# Mutating an antibody Fv against a TfoX N-terminal domain-containing protein

The target was a TfoX N-terminal domain-containing protein from Micrococcales: MAYDEVLAHRIREILADEPDLTERAMFGGLGFMLSGHMAAAAGSGGDVMVRVDPADAAEHHASGLVEPMIMRGKEMAGWMEAPADAVATDEALAQVVGWGVAYVRTLPPKVKKPKAR

The starting Fv, numbered sequentially along its heavy (H:) and light (L:) chains, was: VH: DVQLQESGPSLVKPSQTLSLTCSVTGDSITLGDWSWIRKFPGNRLEYMGYVSYSGSTAYNPSLKSRISITRDTSKNQYYLDLNSVTTEDTATYYCANLRKAYWGQGTLVTVSA VL: DIVLTQSPATLSVTPGNSVSLSCRASQSVINILHWYQQKSHESPRLLIKYASSLESGIPSRFSGSGSGTDFTLSINSVETEDFGMYFCQQVSNANKTFGGGTKLEIK

The predicted pose of the binder on its target:
């Protein structure tokens, strides 16, 4: 599995008291889900992907902690990435993850449906 | 390889507008933020402002009434206009992408009667 | 505005000795502070990102520490090529201010 285990532990500590936290392994990372929405993900290189309110993206970018995610030259609205060195401190990581928590909490919860086995 | 190159006049008269061009090769100016910084005689650096990946701008409040940063994505260039210059605006002007640590070579602009 | 105050303004050192340069912010910038070296007639050169992360290609005798408002650049065993200007820059908001600089010169 290709995600930073220490980073994932740090994010779990930040999210320890969040209701309905689940984790989803994904290609190149570990997603942290709140009420069915991905708030943040731990990447394999120690980077953090975070889901933010698109209306706040410019302000968050101006903070110096995150860059917009670009796919094939196009910005993915509401998705930002913090490089590993930006989130090396617990204070910086908590701020970045906190943006994802704050946004996801504005969304209606998804219906929980455990994967059939 | 990303390269940034400043161009424009080296001498500007007081009260005129200082206009500079940054030509960018090797990357698109629609990706990342693109800044202007100047170095005064006496080696003090001043951040002037940027044009963002989305085309929005932000400026140093001390320059806000006089500065304009614009871009032309079809030419992959961005621009500095500084109005109403005085001799205190004499400096070496740099264009830069701070996140990627790319800087132009700098261009000295002298403001003199 | 976030004001960065660097001290001392000038630091004289004999090569082989170690030095520390201070940068203090007027309000917290968390770890979003970078260090640059600028030699005469050159563009600024990034040394340290995010207070303590060494930029690729920079000698390991450079290191950074601090968070919040108080930051330090350390140079262990200064070499003759290290003389020049050193600047801190905060990038925690849109007005990405620089400190006033420290000149490192031979004693």
């Amino acid at each position: 599995m290709a995600y930073d285990e220490v980073l994932a532990h740090r994010i779990r500590e930040i999210l320890a008291d969040e209701p309905d936290l689940t984790e989803r392994a994904m290609f190149g990372g570990l997603g942290f889900m709140l009420s069915g929405h991905m708030a943040a993900a731990a990447g394999s290189g120690g980077d953090v992907m975070v889901r933010v309110d698109p209306a706040d993206a410019a302000e968050h970018h101006a903070s110096g902690l995150v860059e917009p995610m670009i796919m094939r030259g196009k910005e993915m609205a509401g998705w930002m990435e913090a490089p590993a060195d930006a989130v090396a401190t617990d204070e910086a990581l908590a701020q970045v993850v906190g943006w994802g928590v704050a946004y996801v909490r504005t969304l209606p919860p998804k219906v929980k449906k455990p994967k059939a086995r | 390889d990303v390269q940034l190159q400043e161009s424009g006049p080296s001498l500007v008269k007081p009260s005129q507008t200082l206009s500079l061009t940054c030509s960018v090769t090797g990357d698109s100016i629609t990706l990342g933020d693109w800044s202007w910084i100047r170095k005064f005689p006496g080696n003090r650096l001043e951040y002037m402002g940027y044009v963002s990946y989305s085309g929005s701008t932000a400026y140093n409040p001390s320059l806000k009434s006089r500065i304009s940063i614009t871009r032309d994505t079809s030419k992959n260039q961005y621009y500095l206009d500084l109005n109403s210059v005085t001799t205190e605006d004499t400096a070496t002007y740099y264009c830069a992408n701070l996140r990627k640590a790319y800087w132009g070579q700098g261009t000295l602009v002298t403001v003199s009667a | 505005d976030i004001v960065l105050t660097q001290s001392p303004a000038t630091l004289s050192v004999t090569p082989g000795n170690s030095v520390s340069l201070s940068c203090r912010a007027s309000q917290s910038v968390i770890n979003i502070l970078h260090w640059y070296q600028q030699k005469s007639h050159e563009s600024p050169r990034l040394l340290i990102k995010y207070a303590s992360s060494l930029e690729s290609g920079i000698p390991s005798r450079f290191s950074g520490s601090g968070s919040g408002t108080d930051f330090t650049l350390s140079i262990n065993s200064v070499e003759t090529e290290d003389f020049g200007m050193y600047f801190c820059q905060q990038v925690s908001n849109a007005n990405k201010t620089f400190g006033g600089g420290t000149k490192l010169e031979i004693k």

All structures and binding outcomes were predicted by computer rather than measured.

## L:V91I

With L:V91I applied, predicted binding was about the same. The isoleucine, in CDR-L3, lay against target G64, but this contact brought no clear benefit. The starting design, which had no reliably modelled binding mode, remained the baseline.

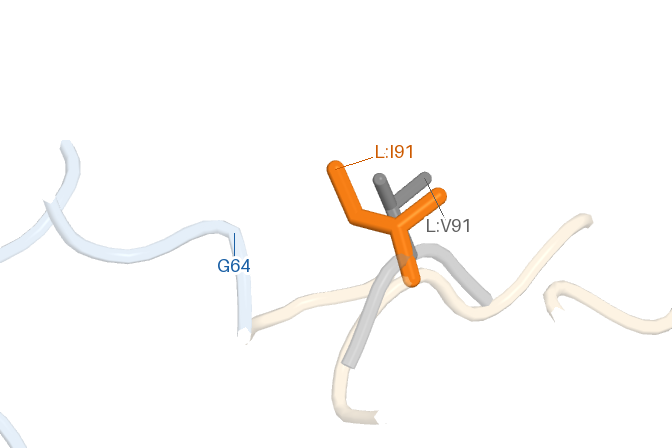
L:V91I beside target G64, with the old side chain gray, the new one orange and the target blue. Throughout, dashed lines are the polar contacts of just the one model drawn; some don't hold up in repeat predictions, and the text doesn't count them.

## H:Y53N + L:S28D

Following H:Y53N + L:S28D, the Fv was predicted to bind more weakly. CDR-H2 lost an aromatic ring and CDR-L1 gained a negative charge. Neither baseline nor variant could be placed reliably on the target, so contacts offered no explanation.

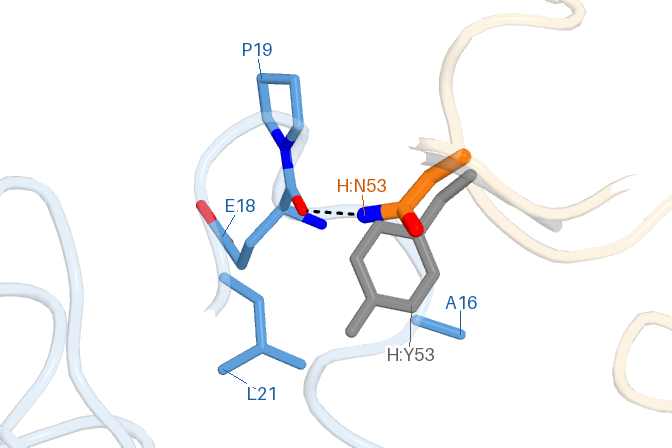
H:Y53N near target A16, E18, P19 and L21, with the old binder superimposed on the new pose.

## H:Y50K

Grafting H:Y50K onto the baseline loosened its predicted grip. A flexible, charged side chain replaced a CDR-H2 ring, but the binding mode stayed uncertain and the cause was unclear.

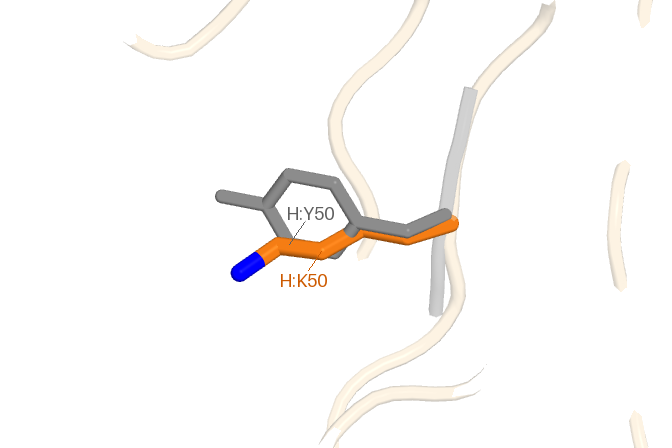
H:Y50K, with the old binder superimposed on the new pose.

## L:S28H + L:V91I

With L:S28H + L:V91I applied, predicted binding was enhanced, and this variant became the baseline. In CDR-L1, L:H28 rested against the helical target residue E91 and hydrogen-bonded to it, while L:I91 only grazed target A62, S63 and G64. Because L:V91I alone had changed little, the histidine probably supplied the gain, although the two may have cooperated.

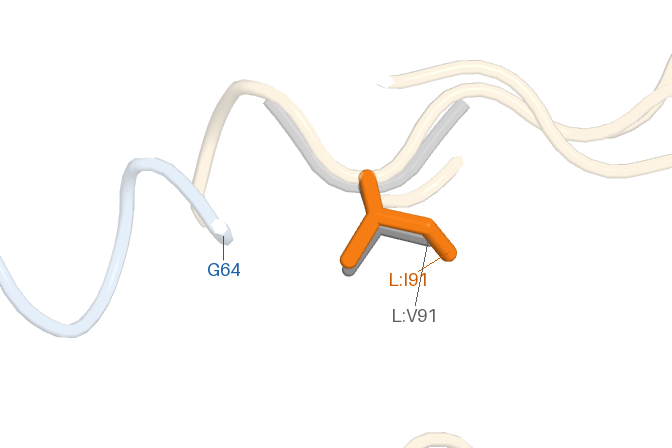
L:V91I beside target G64.

## L:Y50T

Following L:Y50T, the Fv was expected to bind far more weakly. The CDR-L2 tyrosine had hydrogen-bonded to the backbone of target G64 and packed against target D85 and A86. Threonine was probably too short to span these sites, and the variant had no dependable placement.

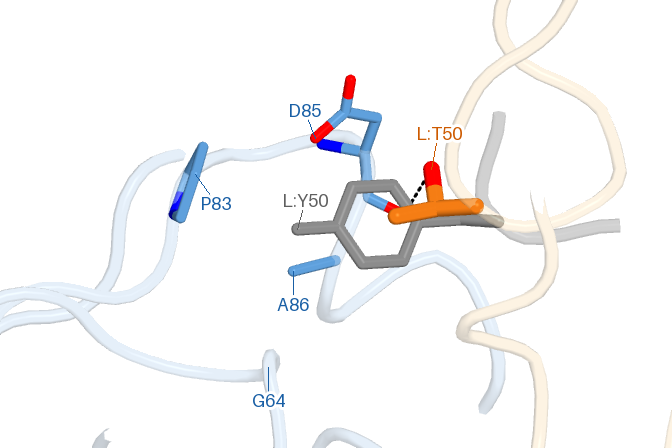
L:Y50T among target G64, P83, D85 and A86.

## H:R99I

Grafting H:R99I onto the baseline greatly loosened its modelled grip. The CDR-H3 arginine had hydrogen-bonded to the target backbone at H61 and V66 and lain against G64 and E67. An isoleucine side chain cannot donate such bonds, which may explain why the binding mode became uncertain.

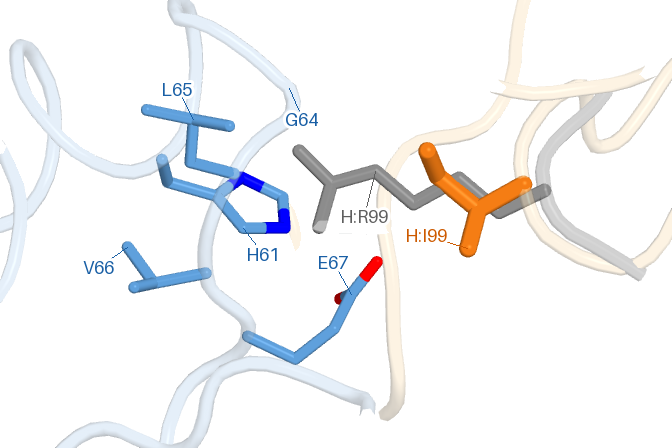
H:R99I among target H61, G64, L65, V66 and E67.

## L:S53V

With L:S53V applied, predicted binding was reduced. The CDR-L2 serine had touched target D85, whereas the variant could not be positioned with confidence. A small polar group presumably suited the neighbouring carboxylate better than a branched hydrocarbon did.

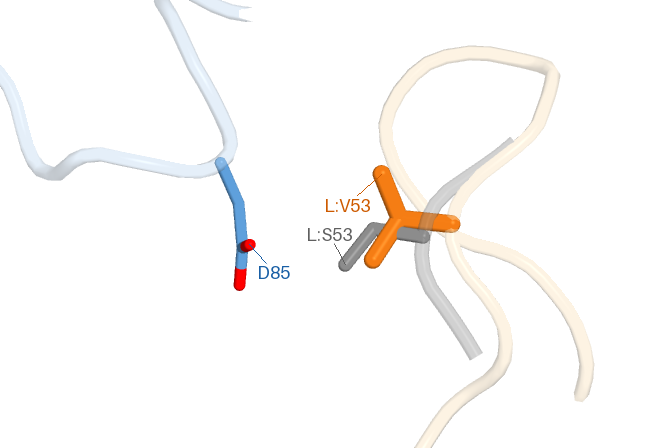
L:S53V beside target D85.

## L:N31L

Following L:N31L, computed binding was far weaker. The CDR-L1 asparagine had hydrogen-bonded to the backbone of target A86 and touched target T89. Leucine is similar in size but has no polar group, so losing that bond was a likely reason the complex became ill defined.

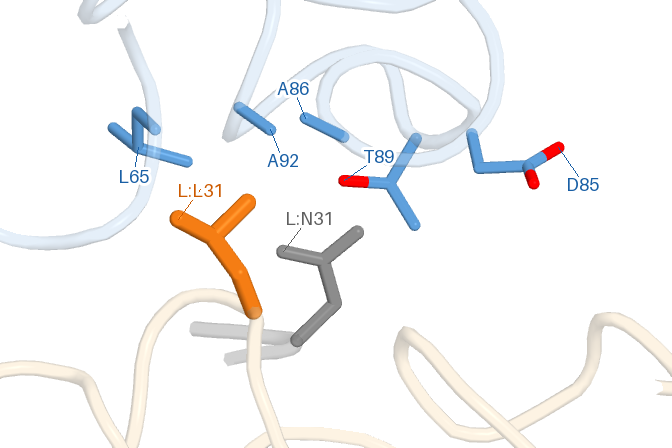
L:N31L among target L65, D85, A86, T89 and A92.

## L:K49P

Grafting L:K49P onto the baseline loosened its predicted grip. This framework lysine had formed a salt bridge with target D85, whereas proline made no consistent contact. Neighbouring L:Y50 also lost its bond to the backbone of target G64, suggesting that proline disturbed the local geometry as well as removing a charge.

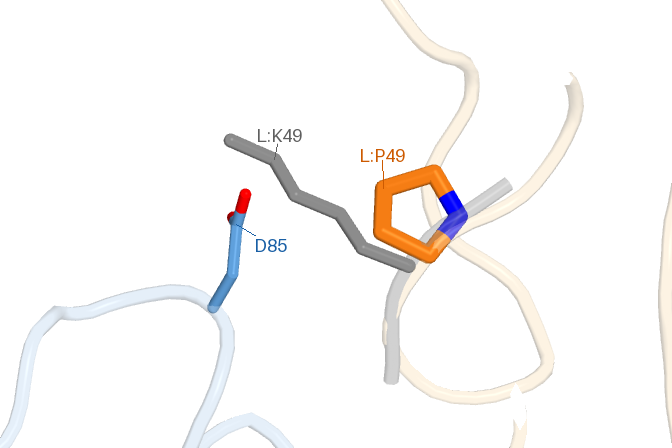
L:K49P beside target D85.

## L:S53R

With L:S53R applied, predicted binding was sharply reduced. Arginine could in principle have paired with target D85, which the serine had touched, yet no reliable binding mode emerged. Together with L:S53V, this suggested that small size mattered more here than complementary charge.

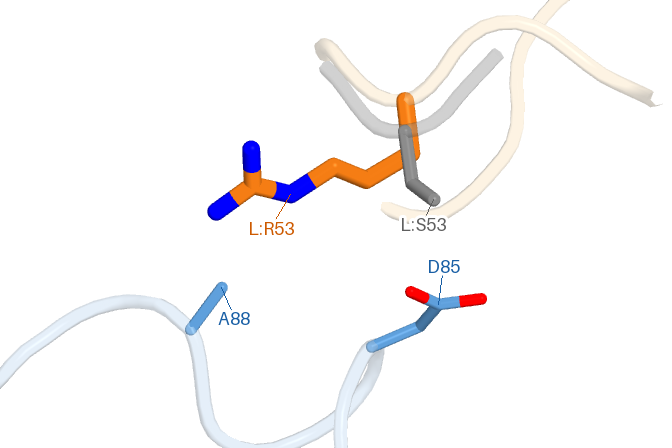
L:S53R near target D85 and A88.

## L:I91G

Following L:I91G, the Fv was predicted to bind far more strongly, and this variant became the baseline. Like isoleucine, glycine only brushed target A62, S63 and G64, but L:K96 gained a hydrogen bond to the backbone of target A62. Removing the side chain may have given CDR-L3 the room or flexibility to settle against the target.

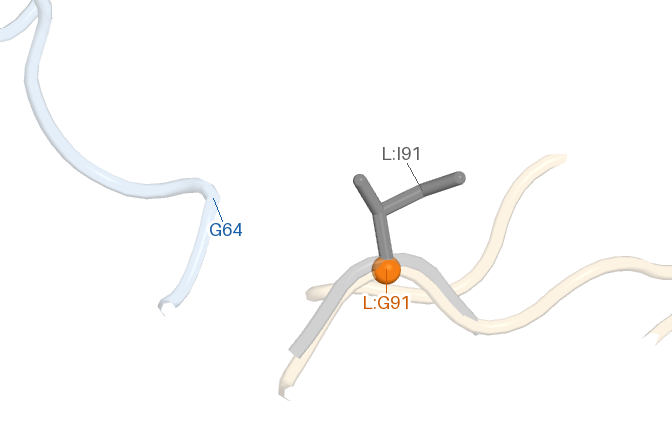
L:I91G beside target G64.

## L:H28N

Grafting L:H28N onto the baseline left its modelled grip about the same, and histidine was retained. Asparagine kept the hydrogen bond to target E91 without the ring's packing, implying that the bond was the more useful contact.

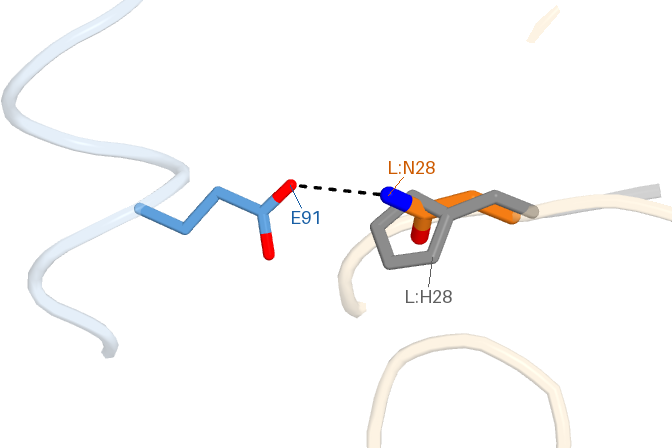
L:H28N beside target E91.

## H:Y53N + L:H28E

With H:Y53N + L:H28E applied, predicted binding was greatly reduced. H:Y53 had lain against target H61, P68 and E75, whereas asparagine offered only a hydrogen bond to E75. L:E28 replaced the bond to target E91 with a probably repulsive like charge.

Elsewhere, H:R99 lost its bond to target H61 and L:K49 its packing against target D85, although L:G91 gained a backbone hydrogen bond with target G64. The two mutations' effects could not be separated.

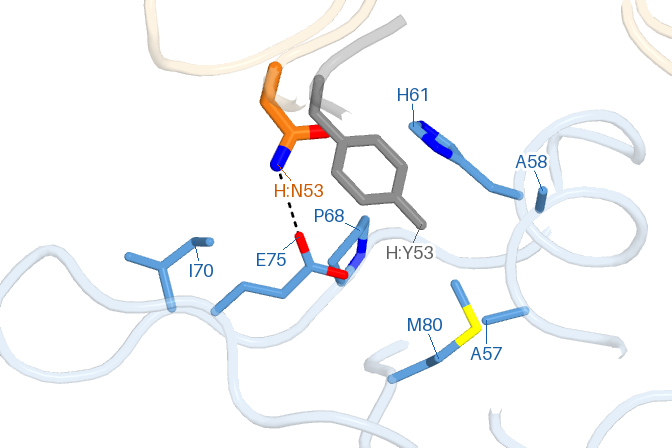
H:Y53N among target residues including H61, P68 and E75.

## L:I32T

Following L:I32T, the Fv was expected to bind more strongly, and this variant became the baseline. In CDR-L1, isoleucine had touched target G64 and L65, while threonine touched only L65. A smaller, more polar residue may have fitted this loop better, but the contacts alone did not explain the gain.

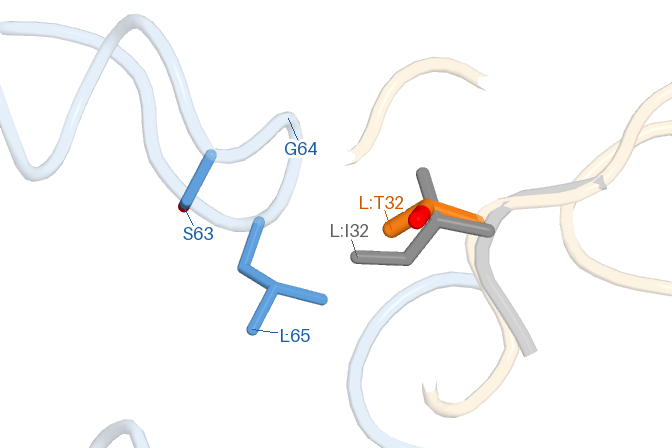
L:I32T near target S63, G64 and L65.

## L:I30Q + L:T32W

Grafting L:I30Q + L:T32W onto the baseline greatly loosened its predicted grip and left its placement uncertain. In CDR-L1, L:I30 had rested on target E91, A92 and Q95, and L:T32 on target L65. Glutamine may have weakened the nonpolar packing, or tryptophan may have crowded the loop; neither was tried alone.

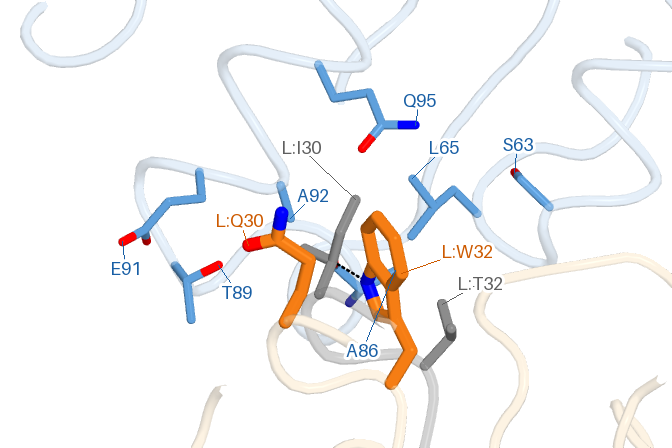
L:I30Q + L:T32W among target residues including L65, E91, A92 and Q95.

## L:N31H

With L:N31H applied, predicted binding was roughly maintained, and the baseline kept asparagine. Histidine preserved the bond to the backbone of target A86 and added packing against target A86, T89 and A92. However, L:T32 lost its contact with target L65 and L:S53 with target D85, perhaps cancelling any benefit.

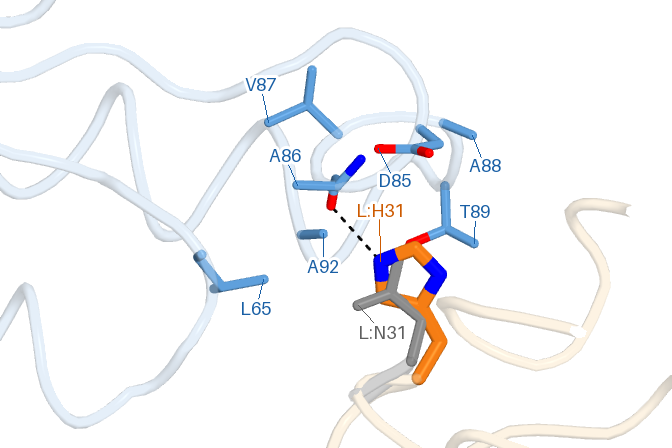
L:N31H among target residues including A86, T89 and A92.

## H:R99Y

Following H:R99Y, computed binding was far weaker, with no well-defined complex. In this baseline, the arginine had a salt bridge to target E67 as well as its backbone bonds to H61 and V66. Tyrosine, like isoleucine, apparently could not replace a charged group able to donate several hydrogen bonds.

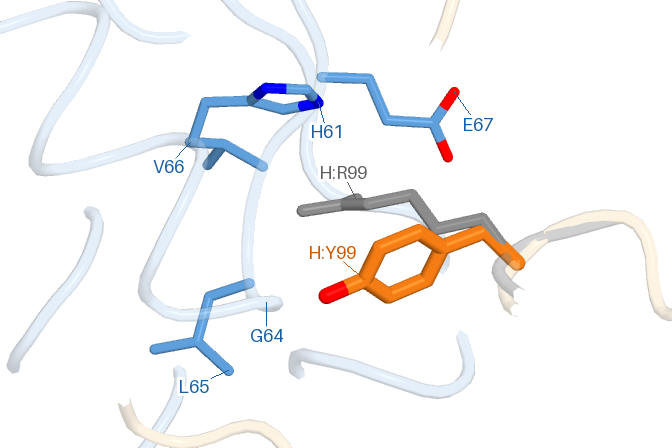
H:R99Y near target H61, V66 and E67, with the variant superimposed on the earlier pose.

## H:Y53P + L:N31V

Grafting H:Y53P + L:N31V onto the baseline greatly loosened its modelled grip. Proline only grazed target H61, where tyrosine had covered H61, P68 and E75. Valine touched target T89 but lacked the bond to A86.

H:R99 also lost its backbone bonds and its contact with target G64, while L:N93 gained a backbone hydrogen bond with target A62. The Fv had probably shifted, but neither mutation could be singled out.

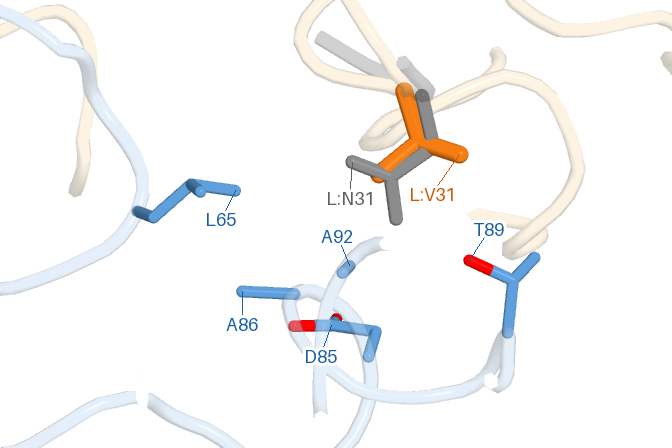
L:N31V among target L65, D85, A86, T89 and A92.

## L:S28H + L:I32T + L:V91G

The best design overall carried these three mutations and had a confidently modelled interface. It was predicted to bind far more strongly than the starting Fv.

Its sequence was: VH: DVQLQESGPSLVKPSQTLSLTCSVTGDSITLGDWSWIRKFPGNRLEYMGYVSYSGSTAYNPSLKSRISITRDTSKNQYYLDLNSVTTEDTATYYCANLRKAYWGQGTLVTVSA VL: DIVLTQSPATLSVTPGNSVSLSCRASQHVINTLHWYQQKSHESPRLLIKYASSLESGIPSRFSGSGSGTDFTLSINSVETEDFGMYFCQQGSNANKTFGGGTKLEIK

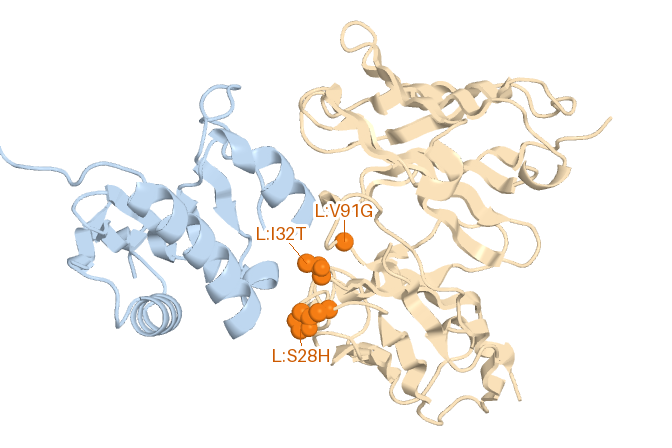
The final complex, with the target pale blue, the binder pale orange and the side chains that differ from the start as orange spheres.

The predictions favoured hydrogen-bond donors aimed at the target's backbone: H:R99 to H61 and V66, L:Y50 to G64, L:K96 to A62, and asparagine or histidine at L:31 to A86. They also favoured partners for the target's acidic side chains, with H:R99 at E67, L:K49 at D85, and histidine or asparagine at L:28 facing E91.

H:Y53 and L:I30 supplied aromatic and aliphatic packing, although neither was mutated alone. Elsewhere the models preferred small residues: glycine at L:91, threonine at L:32 and serine at L:53.

The predictions argued against replacing H:R99, shortening L:Y50, enlarging L:S53, or placing proline at L:49, lysine at H:50 or an aliphatic side chain at L:31. Acidic residues at L:28 and bulk at L:32 also looked unfavourable, though only in paired mutations.